# Mutating an antibody Fv against a DUF6894 protein

The target is a DUF6894 domain-containing protein from Alphaproteobacteria.

Target sequence: MPRFYLHLCDSGDFLKDDEGSELTDAAVARQTAISEARSIMASDLRTGTLDLSAFIEVDDENRKYLFTVHFADAIKVKGGDLRATGGGREGQTLQ

Starting Fv, numbered sequentially along each chain: VH: QVQLVQSGAEVKKPGASVKVSCKASGYTFTSYPINWVRQAPGQGLEWMGWIHIRRGDTNYAQKVQGRVTMTADTSTSTAYMDLRSLRSDDTAVYYCARGGKNNDNRIMGVWGQGTTVTVSS VL: DIVMTQTPLSLSVTPGQPASISCKSSQSLLVGDVITYLYWYLQKPGQPPQLLIYKGSNRASGVPDRFSGSGSGTDFTLKISRVEAEDVGIYYCMQGLELPFTFGQGTKVEIK

Backbone model:
Amino acid sequence: MPRFYLHLCDSGDFLKDDEGSELTDAAVARQTAISEARSIMASDLRTGTLDLSAFIEVDDENRKYLFTVHFADAIKVKGGDLRATGGGREGQTLQ
Amino acid sequence: QVQLVQSGAEVKKPGASVKVSCKASGYTFTSYPINWVRQAPGQGLEWMGWIHIRRGDTNYAQKVQGRVTMTADTSTSTAYMDLRSLRSDDTAVYYCARGGKNNDNRIMGVWGQGTTVTVSS
Amino acid sequence: DIVMTQTPLSLSVTPGQPASISCKSSQSLLVGDVITYLYWYLQKPGQPPQLLIYKGSNRASGVPDRFSGSGSGTDFTLKISRVEAEDVGIYYCMQGLELPFTFGQGTKVEIK
């Protein structure tokens, strides 16, 4: 099986994957990178942070760049605003 | 502002080579890949390949594999596409297009003006 | 290679009326149940292509909200709610899932 390398990149840090993983093909490597991104985000959410600027660069067995998986593309985010206060929901026509 | 400015039109004979330049400005050149896309007269768009600027890694469409070399000069913020052994069916407008942030080559949001290459005897 | 098929290949529209362009891929472009590697470009007469829609339904910066992308898996639609004179050109869908990236044949939109 070909070997792929999944490098974690974030704001100023590059965590190189020197060992790599034996995966069937590039489609499986992409799915693996998505799962890895979700795992990291789930862990970070338990401590109250979510860094959507992070990404994984995937290299093929010759250490040649194949594609990027952005953390923001590994999930769907709904309701995209932080709600600091409960104001504004008491409008005449909506109540 | 973000710009890609390409070299001027070229007329070539079959068997010759052409080297098209693509000068980038207004952004960090090494943070985005460059794609090359061509369009034959009256035809659709055909992706030719791309280059990861910082790393120098390339991938080429099979139709041009063996005849094309894509390079970059980071000191001048310029990407190049060298197409060799030209044929009449290489007559096209050649575009460079910047890929997405963090070297994501899928999103081609900024395009050069195009370079017309005419191959005729 | 993933084949992208557009219909219609030509469309003549009265200004102010809606337009709809279909794009079908030879395999699903949905990955991880969340991201669709489908892109739409407009090439206006005498201009390079410009990005309209990325990842299925997201409008690129500066693209008016009369443009919308939708679709599932292998079937995609670009809609223009009210066609304006500046919308004339050739529309292309593209898959960005696997190399080589491939485009549909193009749909020429004209004002009638």

All structures and binding effects described here are computed, not measured.

## Step 1: VH Asn102Ile + VL Asp33Gly

What happens when two polar side chains go? The variant is predicted to bind far more weakly than the start, which remains the running best. VH Asn102 rests against target Phe55 and His70, with a backbone hydrogen bond to Thr68, while VL Asp33 only grazes target Lys76. The variant cannot be placed reliably, so its contacts are unknown, and either mutation could be responsible.

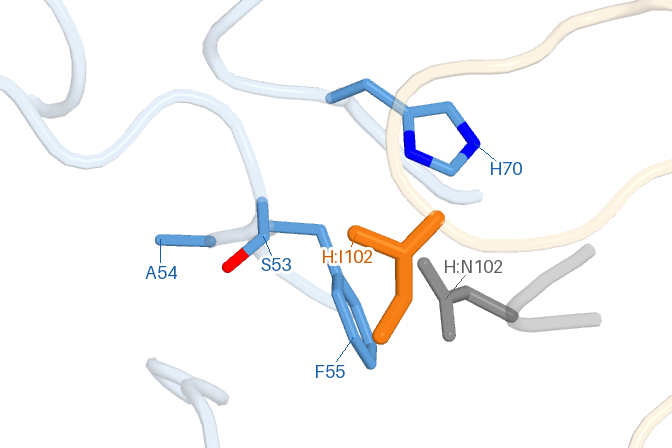
VH Asn102Ile overlaid on the earlier pose near target Phe55 and His70, with the old side chain gray, the new one orange and target residues blue. Throughout, dashed lines are the polar contacts of just the one model drawn; a bond that most other predictions lack is treated as absent in the text.

## Step 2: VH Asn59Glu + VL Tyr37Trp

Do an acid and a larger ring suit two basic neighbors? By the score, the pair is far inferior. VH Asn59 brushes target Lys64, and VL Tyr37 lies against target Arg30. Glutamate could attract lysine and tryptophan could stack on arginine, but no dependable complex emerges to show either.

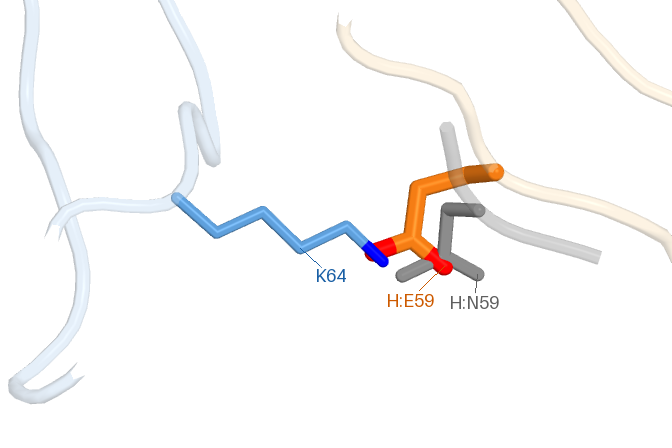
VH Asn59Glu beside target Lys64.

## Step 3: VH Asp104Leu + VL Val31Ile

Does more hydrophobic bulk help? Predicted binding is much weaker. VH Asp104 sits near the like charge of target Asp73 but also hydrogen-bonds to His70, which leucine's side chain cannot do. VL Val31 already touches target Arg30 and Ile34, so isoleucine might crowd them. The new arrangement is too uncertain to check.

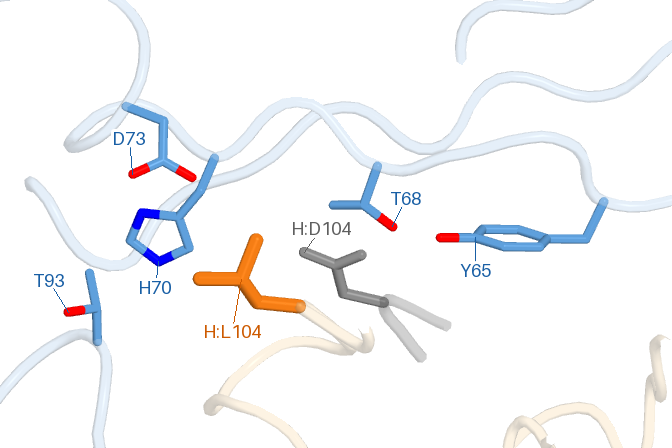
VH Asp104Leu near target His70 and Asp73.

## Step 4: VH Lys101Asn + VL Tyr37Trp

How does the tryptophan fare with another partner? This variant also is predicted to bind far more weakly, and its placement is unresolved. VH Lys101 has only marginal contact with target His70. Two losses sharing VL Tyr37Trp suggest that the larger ring fits poorly beside target Arg30, though neither isolates it.

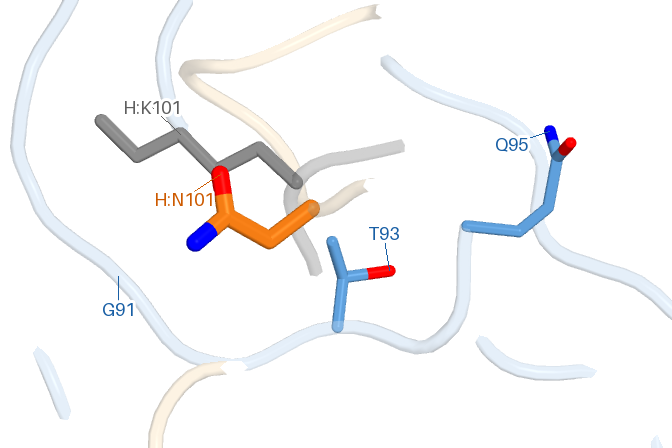
VH Lys101Asn with target Gly91, Thr93 and Gln95.

## Step 5: VH Asn59Ser + VH Asp104Ala

What about smaller side chains? The result is inferior by the score, though less severely. Serine shortens a residue that scarcely reaches target Lys64. Alanine removes the charge near target Asp73, along with the group bonding to His70. That bond may outweigh the repulsion, but there is no trustworthy structure to confirm it.

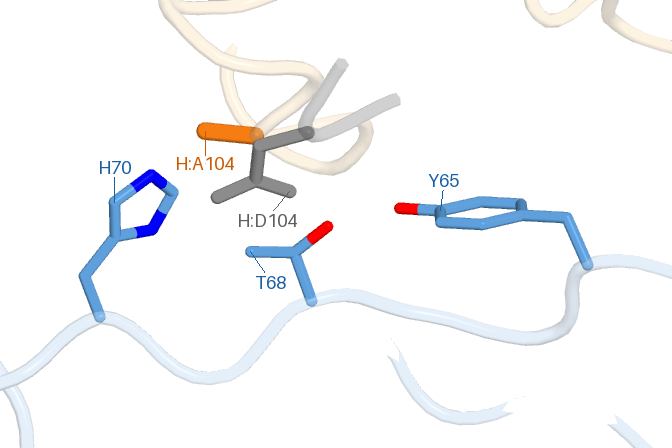
VH Asp104Ala with target Tyr65, Thr68 and His70.

## Step 6: VH Arg55Thr + VH Asn102Phe + VL Val31Ile + VL Leu97Asn

Can four contact residues change together? Binding is computed to be far weaker, with no settled pose. VH Arg55 forms salt bridges with target Glu57 and Asp59, which threonine cannot replace. The other mutations alter packing against target Phe55, His70, Arg30 and Ile34, so the lost charge is only one plausible cause.

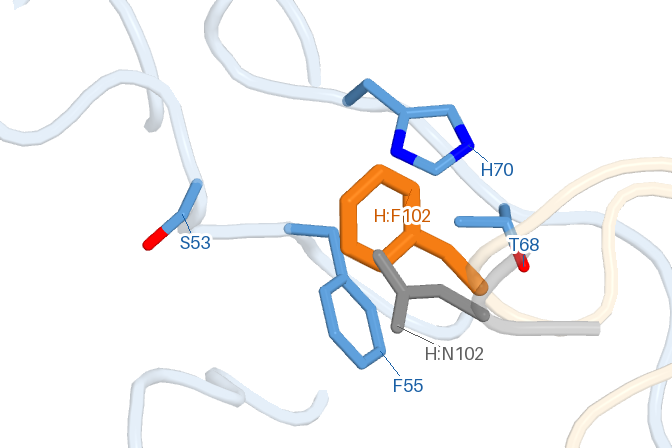
VH Asn102Phe overlaid on the earlier pose near target Phe55 and His70.

## Step 7: VH Arg55Lys + VH Asn59Ser + VH Asp104Leu + VL Leu97Arg

What if VH position 55 stays positive while three others change? The design is far inferior by the score, and its contacts are uncertain. Lysine may span target Glu57 and Asp59 less well than arginine's forked tip. VL Leu97Arg puts positive charge beside target Arg30, and the side-chain bond to target His70 is again sacrificed.

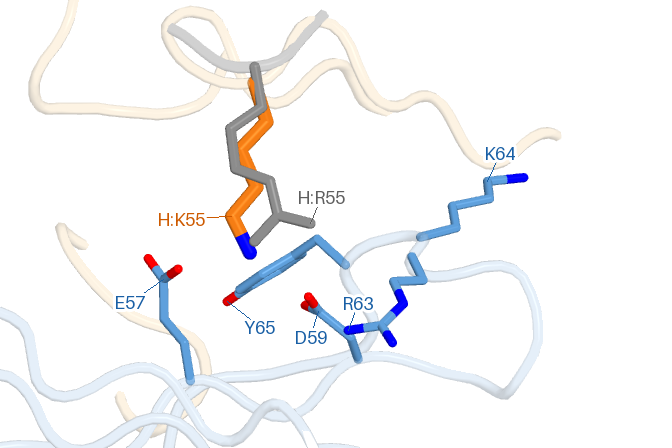
VH Arg55Lys overlaid on the earlier pose near target Glu57, Asp59 and Tyr65.

## Step 8: VH Lys101Tyr + VH Asn102Ile + VH Arg106Ser + VL Glu98Gln

What follows from removing three charges and revisiting isoleucine? The variant is predicted to bind more tightly and becomes the running best, carrying all four mutations forward.

VH Ile102 keeps the packing against target Phe55 and His70, rings that suit a nonpolar side chain, and its backbone bond moves from target Thr68 to His70. VH Ser106 removes a positive charge near target Arg30, plausibly easing repulsion. VH Tyr101 still only skims target His70, and VL position 98 makes no lasting contact before or after. Elsewhere, VH Trp50 gains contact with target Leu66, while the backbones of VH Asn103 and VL Gly32 gain bonds to target Thr68 and Gln31, respectively.

No single mutation can take the credit. The loss in step 1 may reflect VL Asp33Gly, or the isoleucine may need its new companions.

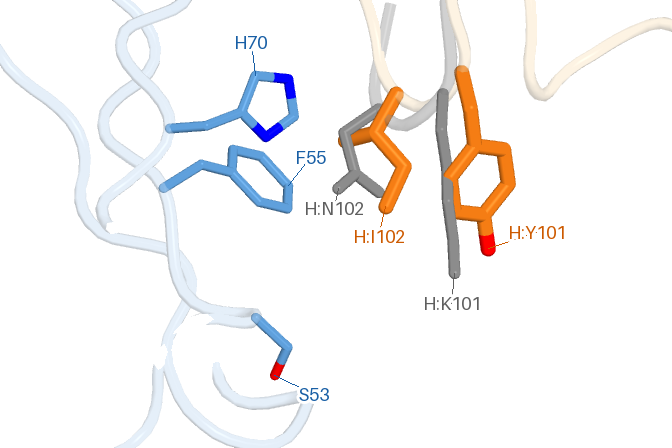
VH Asn102Ile + VH Lys101Tyr with target Ser53, Phe55 and His70.

## Step 9: VH Arg55Val + VH Asp57Lys

Can the positive charge move two positions along? Modelled binding is far weaker than for the new running best, with no clear placement. Valine cannot bridge to target Glu57 and Asp59. VH Asp57 bonds to the backbone of target Tyr65 and lies against Lys64, which would probably repel an incoming lysine.

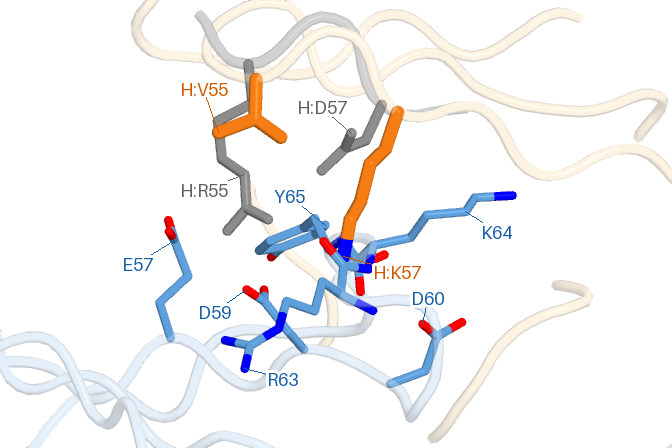
VH Arg55Val + VH Asp57Lys overlaid on the earlier pose near target Glu57, Asp59, Lys64 and Tyr65.

## Step 10: VH Asp104Asn + VL Val34Met

How do a neutral amide and a longer hydrophobe fare? They are far inferior by the score. Asparagine should relieve repulsion from target Asp73, while methionine may overfill the spot where VL Val34 meets target Ala74, Ile75 and Lys76. Without a reliable model, the cause stays open.

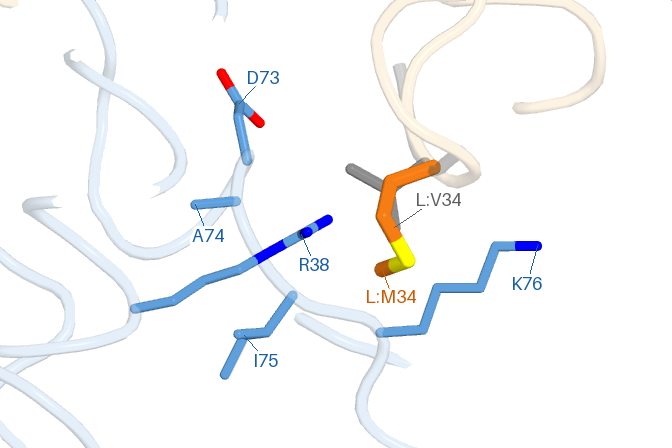
VL Val34Met with target Ala74, Ile75 and Lys76.

## Step 11: VL Val31Tyr + VL Gly32Val

Is there room for larger residues in CDR-L1? This pair is expected to bind much more weakly. VL Val31 nestles against target Arg30, Gln31 and Ile34, and the VL Gly32 backbone bonds to target Gln31 and Arg38. Added bulk may push the loop off this helix, although the new geometry is undetermined.

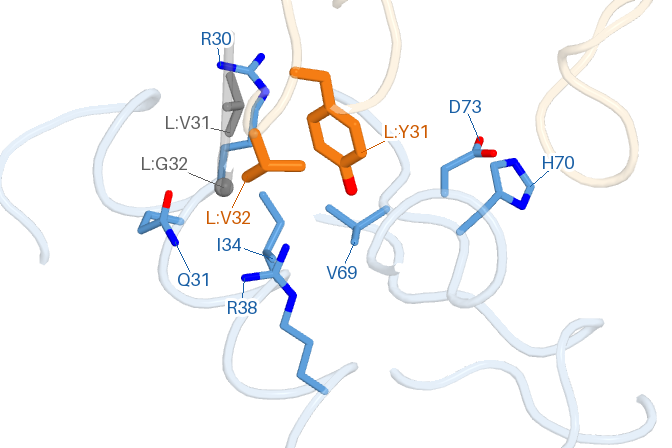
VL Val31Tyr + VL Gly32Val with target Arg30, Gln31, Ile34 and Arg38.

## Step 12: VH Tyr101Arg + VL Val31Glu

What do two added charges achieve? The score rates the variant far inferior. Glutamate might pair with target Arg30, but it replaces a nonpolar contact with Ile34, where burying charge could be costly. Arginine replaces a residue with only a glancing touch on target His70. Neither new side chain can be located confidently.

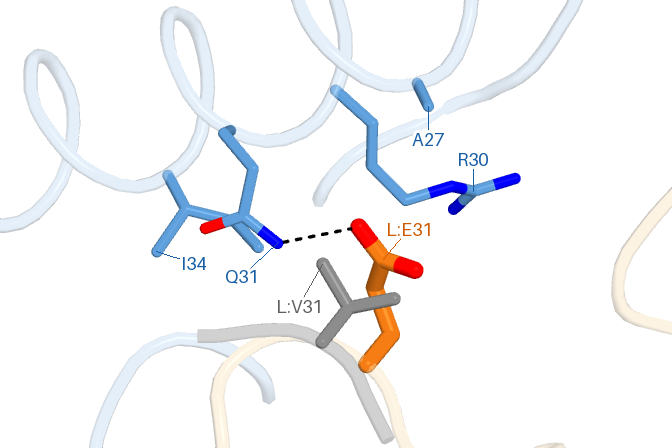
VL Val31Glu with target Arg30, Gln31 and Ile34.

## Step 13: VL Tyr37His + VL Leu99Glu

How about a smaller ring and an extra acid? Predicted binding is far weaker, and the pose is uncertain. In the running best, VL Tyr37 both touches and hydrogen-bonds to target Arg30, which histidine may be too short to match. VL Leu99 has no steady target contact, but its mutation could matter indirectly.

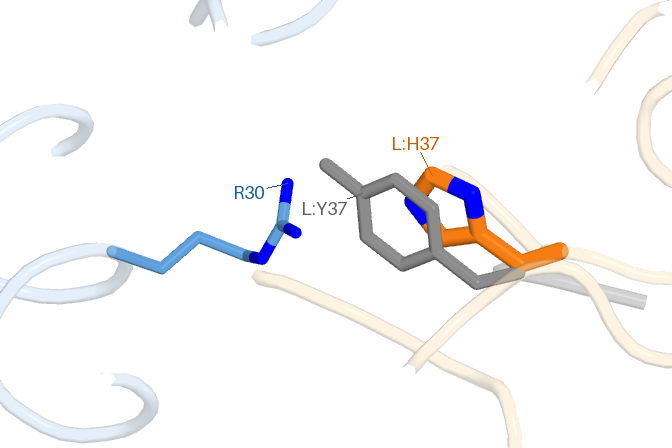
VL Tyr37His beside target Arg30.

## Step 14: VH Thr58Tyr + VL Ile35Tyr

What does a new tyrosine on each chain do? The design is inferior by the score. VH Tyr58 turns a faint contact with target Lys64 into a backbone bond, and VL Tyr35 keeps the packing against target Asp73.

The binder shifts, adding bonds from VL Tyr37 to target Asp73 and from VL Gln98 to target Arg30. However, VH Trp50, Arg55 and Asp57 lose contacts with target Leu66, Arg63 and Lys64, respectively. These losses may outweigh the gains.

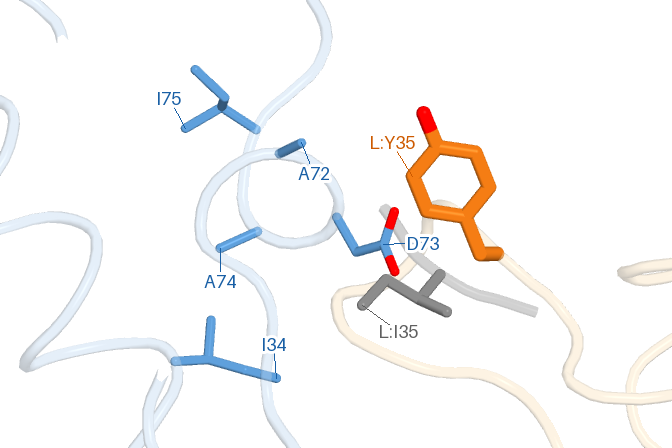
VL Ile35Tyr with target Ile34, Asp73 and Ala74.

## Step 15: VH Asn103Ile + VL Gly32Tyr

Can residues that bond through their backbones take new side chains? This variant is predicted to bind far more weakly and yields no convincing complex. VH Asn103 bonds to target Tyr65 and Thr68, and VL Gly32 to target Gln31 and Arg38. Branched or bulky replacements may distort the loop shapes those bonds require.

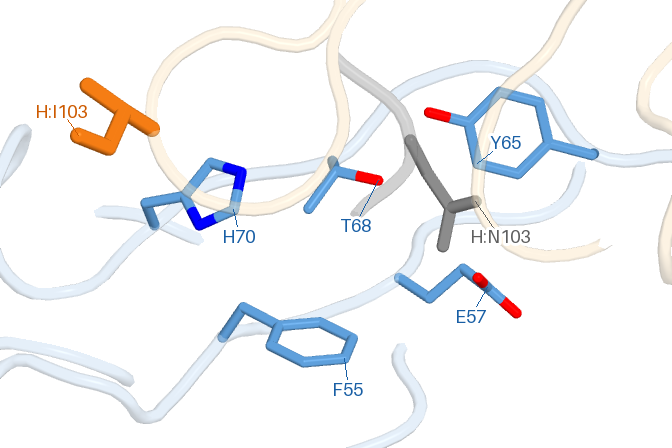
VH Asn103Ile overlaid on the earlier pose near target Tyr65 and Thr68.

## Step 16: VH Ile107Gly + VH Met108Phe

What does changing the base of CDR-H3 do? The variant is predicted to bind far more tightly, and both mutations join the running best. Neither position steadily touches the target before or after. VH Trp50 even loses its contact with target Leu66, and VH Asn103 its backbone bonds to target Tyr65 and Thr68. The contacts do not explain the gain. Glycine's flexibility and phenylalanine's packing within the Fv might favor a better loop shape.

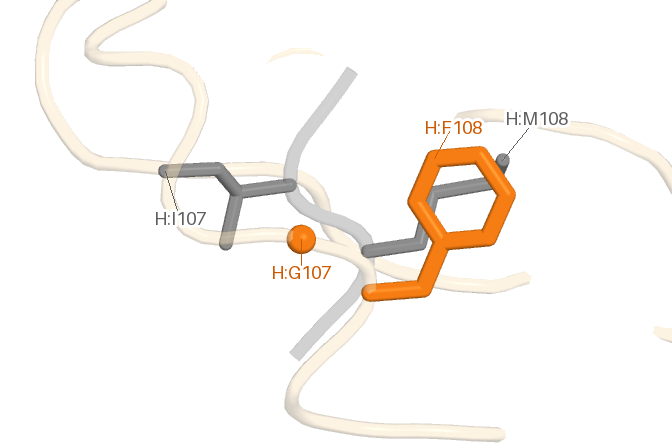
VH Ile107Gly + VH Met108Phe, with no target residue close enough to draw.

## What the target wants from a binder

The best design overall combines steps 8 and 16 and is far superior to the start by the score.

Final Fv: VH: QVQLVQSGAEVKKPGASVKVSCKASGYTFTSYPINWVRQAPGQGLEWMGWIHIRRGDTNYAQKVQGRVTMTADTSTSTAYMDLRSLRSDDTAVYYCARGGYINDNSGFGVWGQGTTVTVSS VL: DIVMTQTPLSLSVTPGQPASISCKSSQSLLVGDVITYLYWYLQKPGQPPQLLIYKGSNRASGVPDRFSGSGSGTDFTLKISRVEAEDVGIYYCMQGLQLPFTFGQGTKVEIK

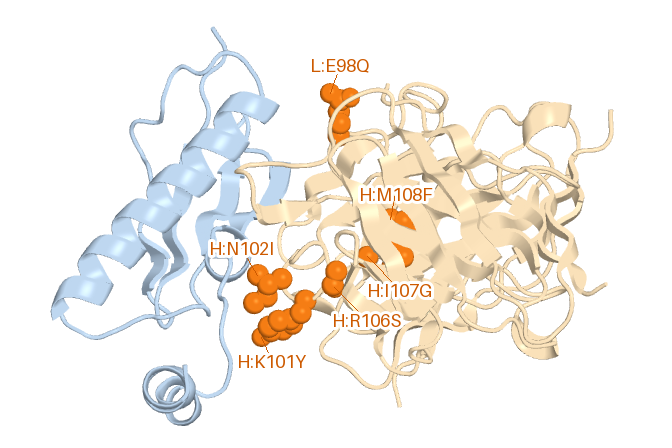
The final complex, with the target pale blue, the binder pale orange and side chains that differ from the start as orange spheres.

On VH, the predictions favor arginines at 54 and 55 facing target Glu57, with VH Arg55 also reaching target Asp59. VH Trp50, His52, Asp57 and Asn103 surround target Tyr65 with rings and hydrogen-bonding groups. Nonpolar VH Ile102 covers target Phe55 and His70, and VH Asp104 also meets that histidine.

On VL, they favor compact Val31 and Gly32 against the target helix, and Tyr37 and Leu97 around target Arg30. Aliphatic VL Val34 and Ile35 lie along target residues 73 to 76, and positive VL Lys55 pairs with target Asp73.

They disfavor designs that enlarge CDR-L1 residues, replace VH Arg55 or Asp104, or place positive charge near target Arg30. Because every mutation comes with others, these preferences are inferences, as is the value of tuning the CDR-H3 base, away from the target.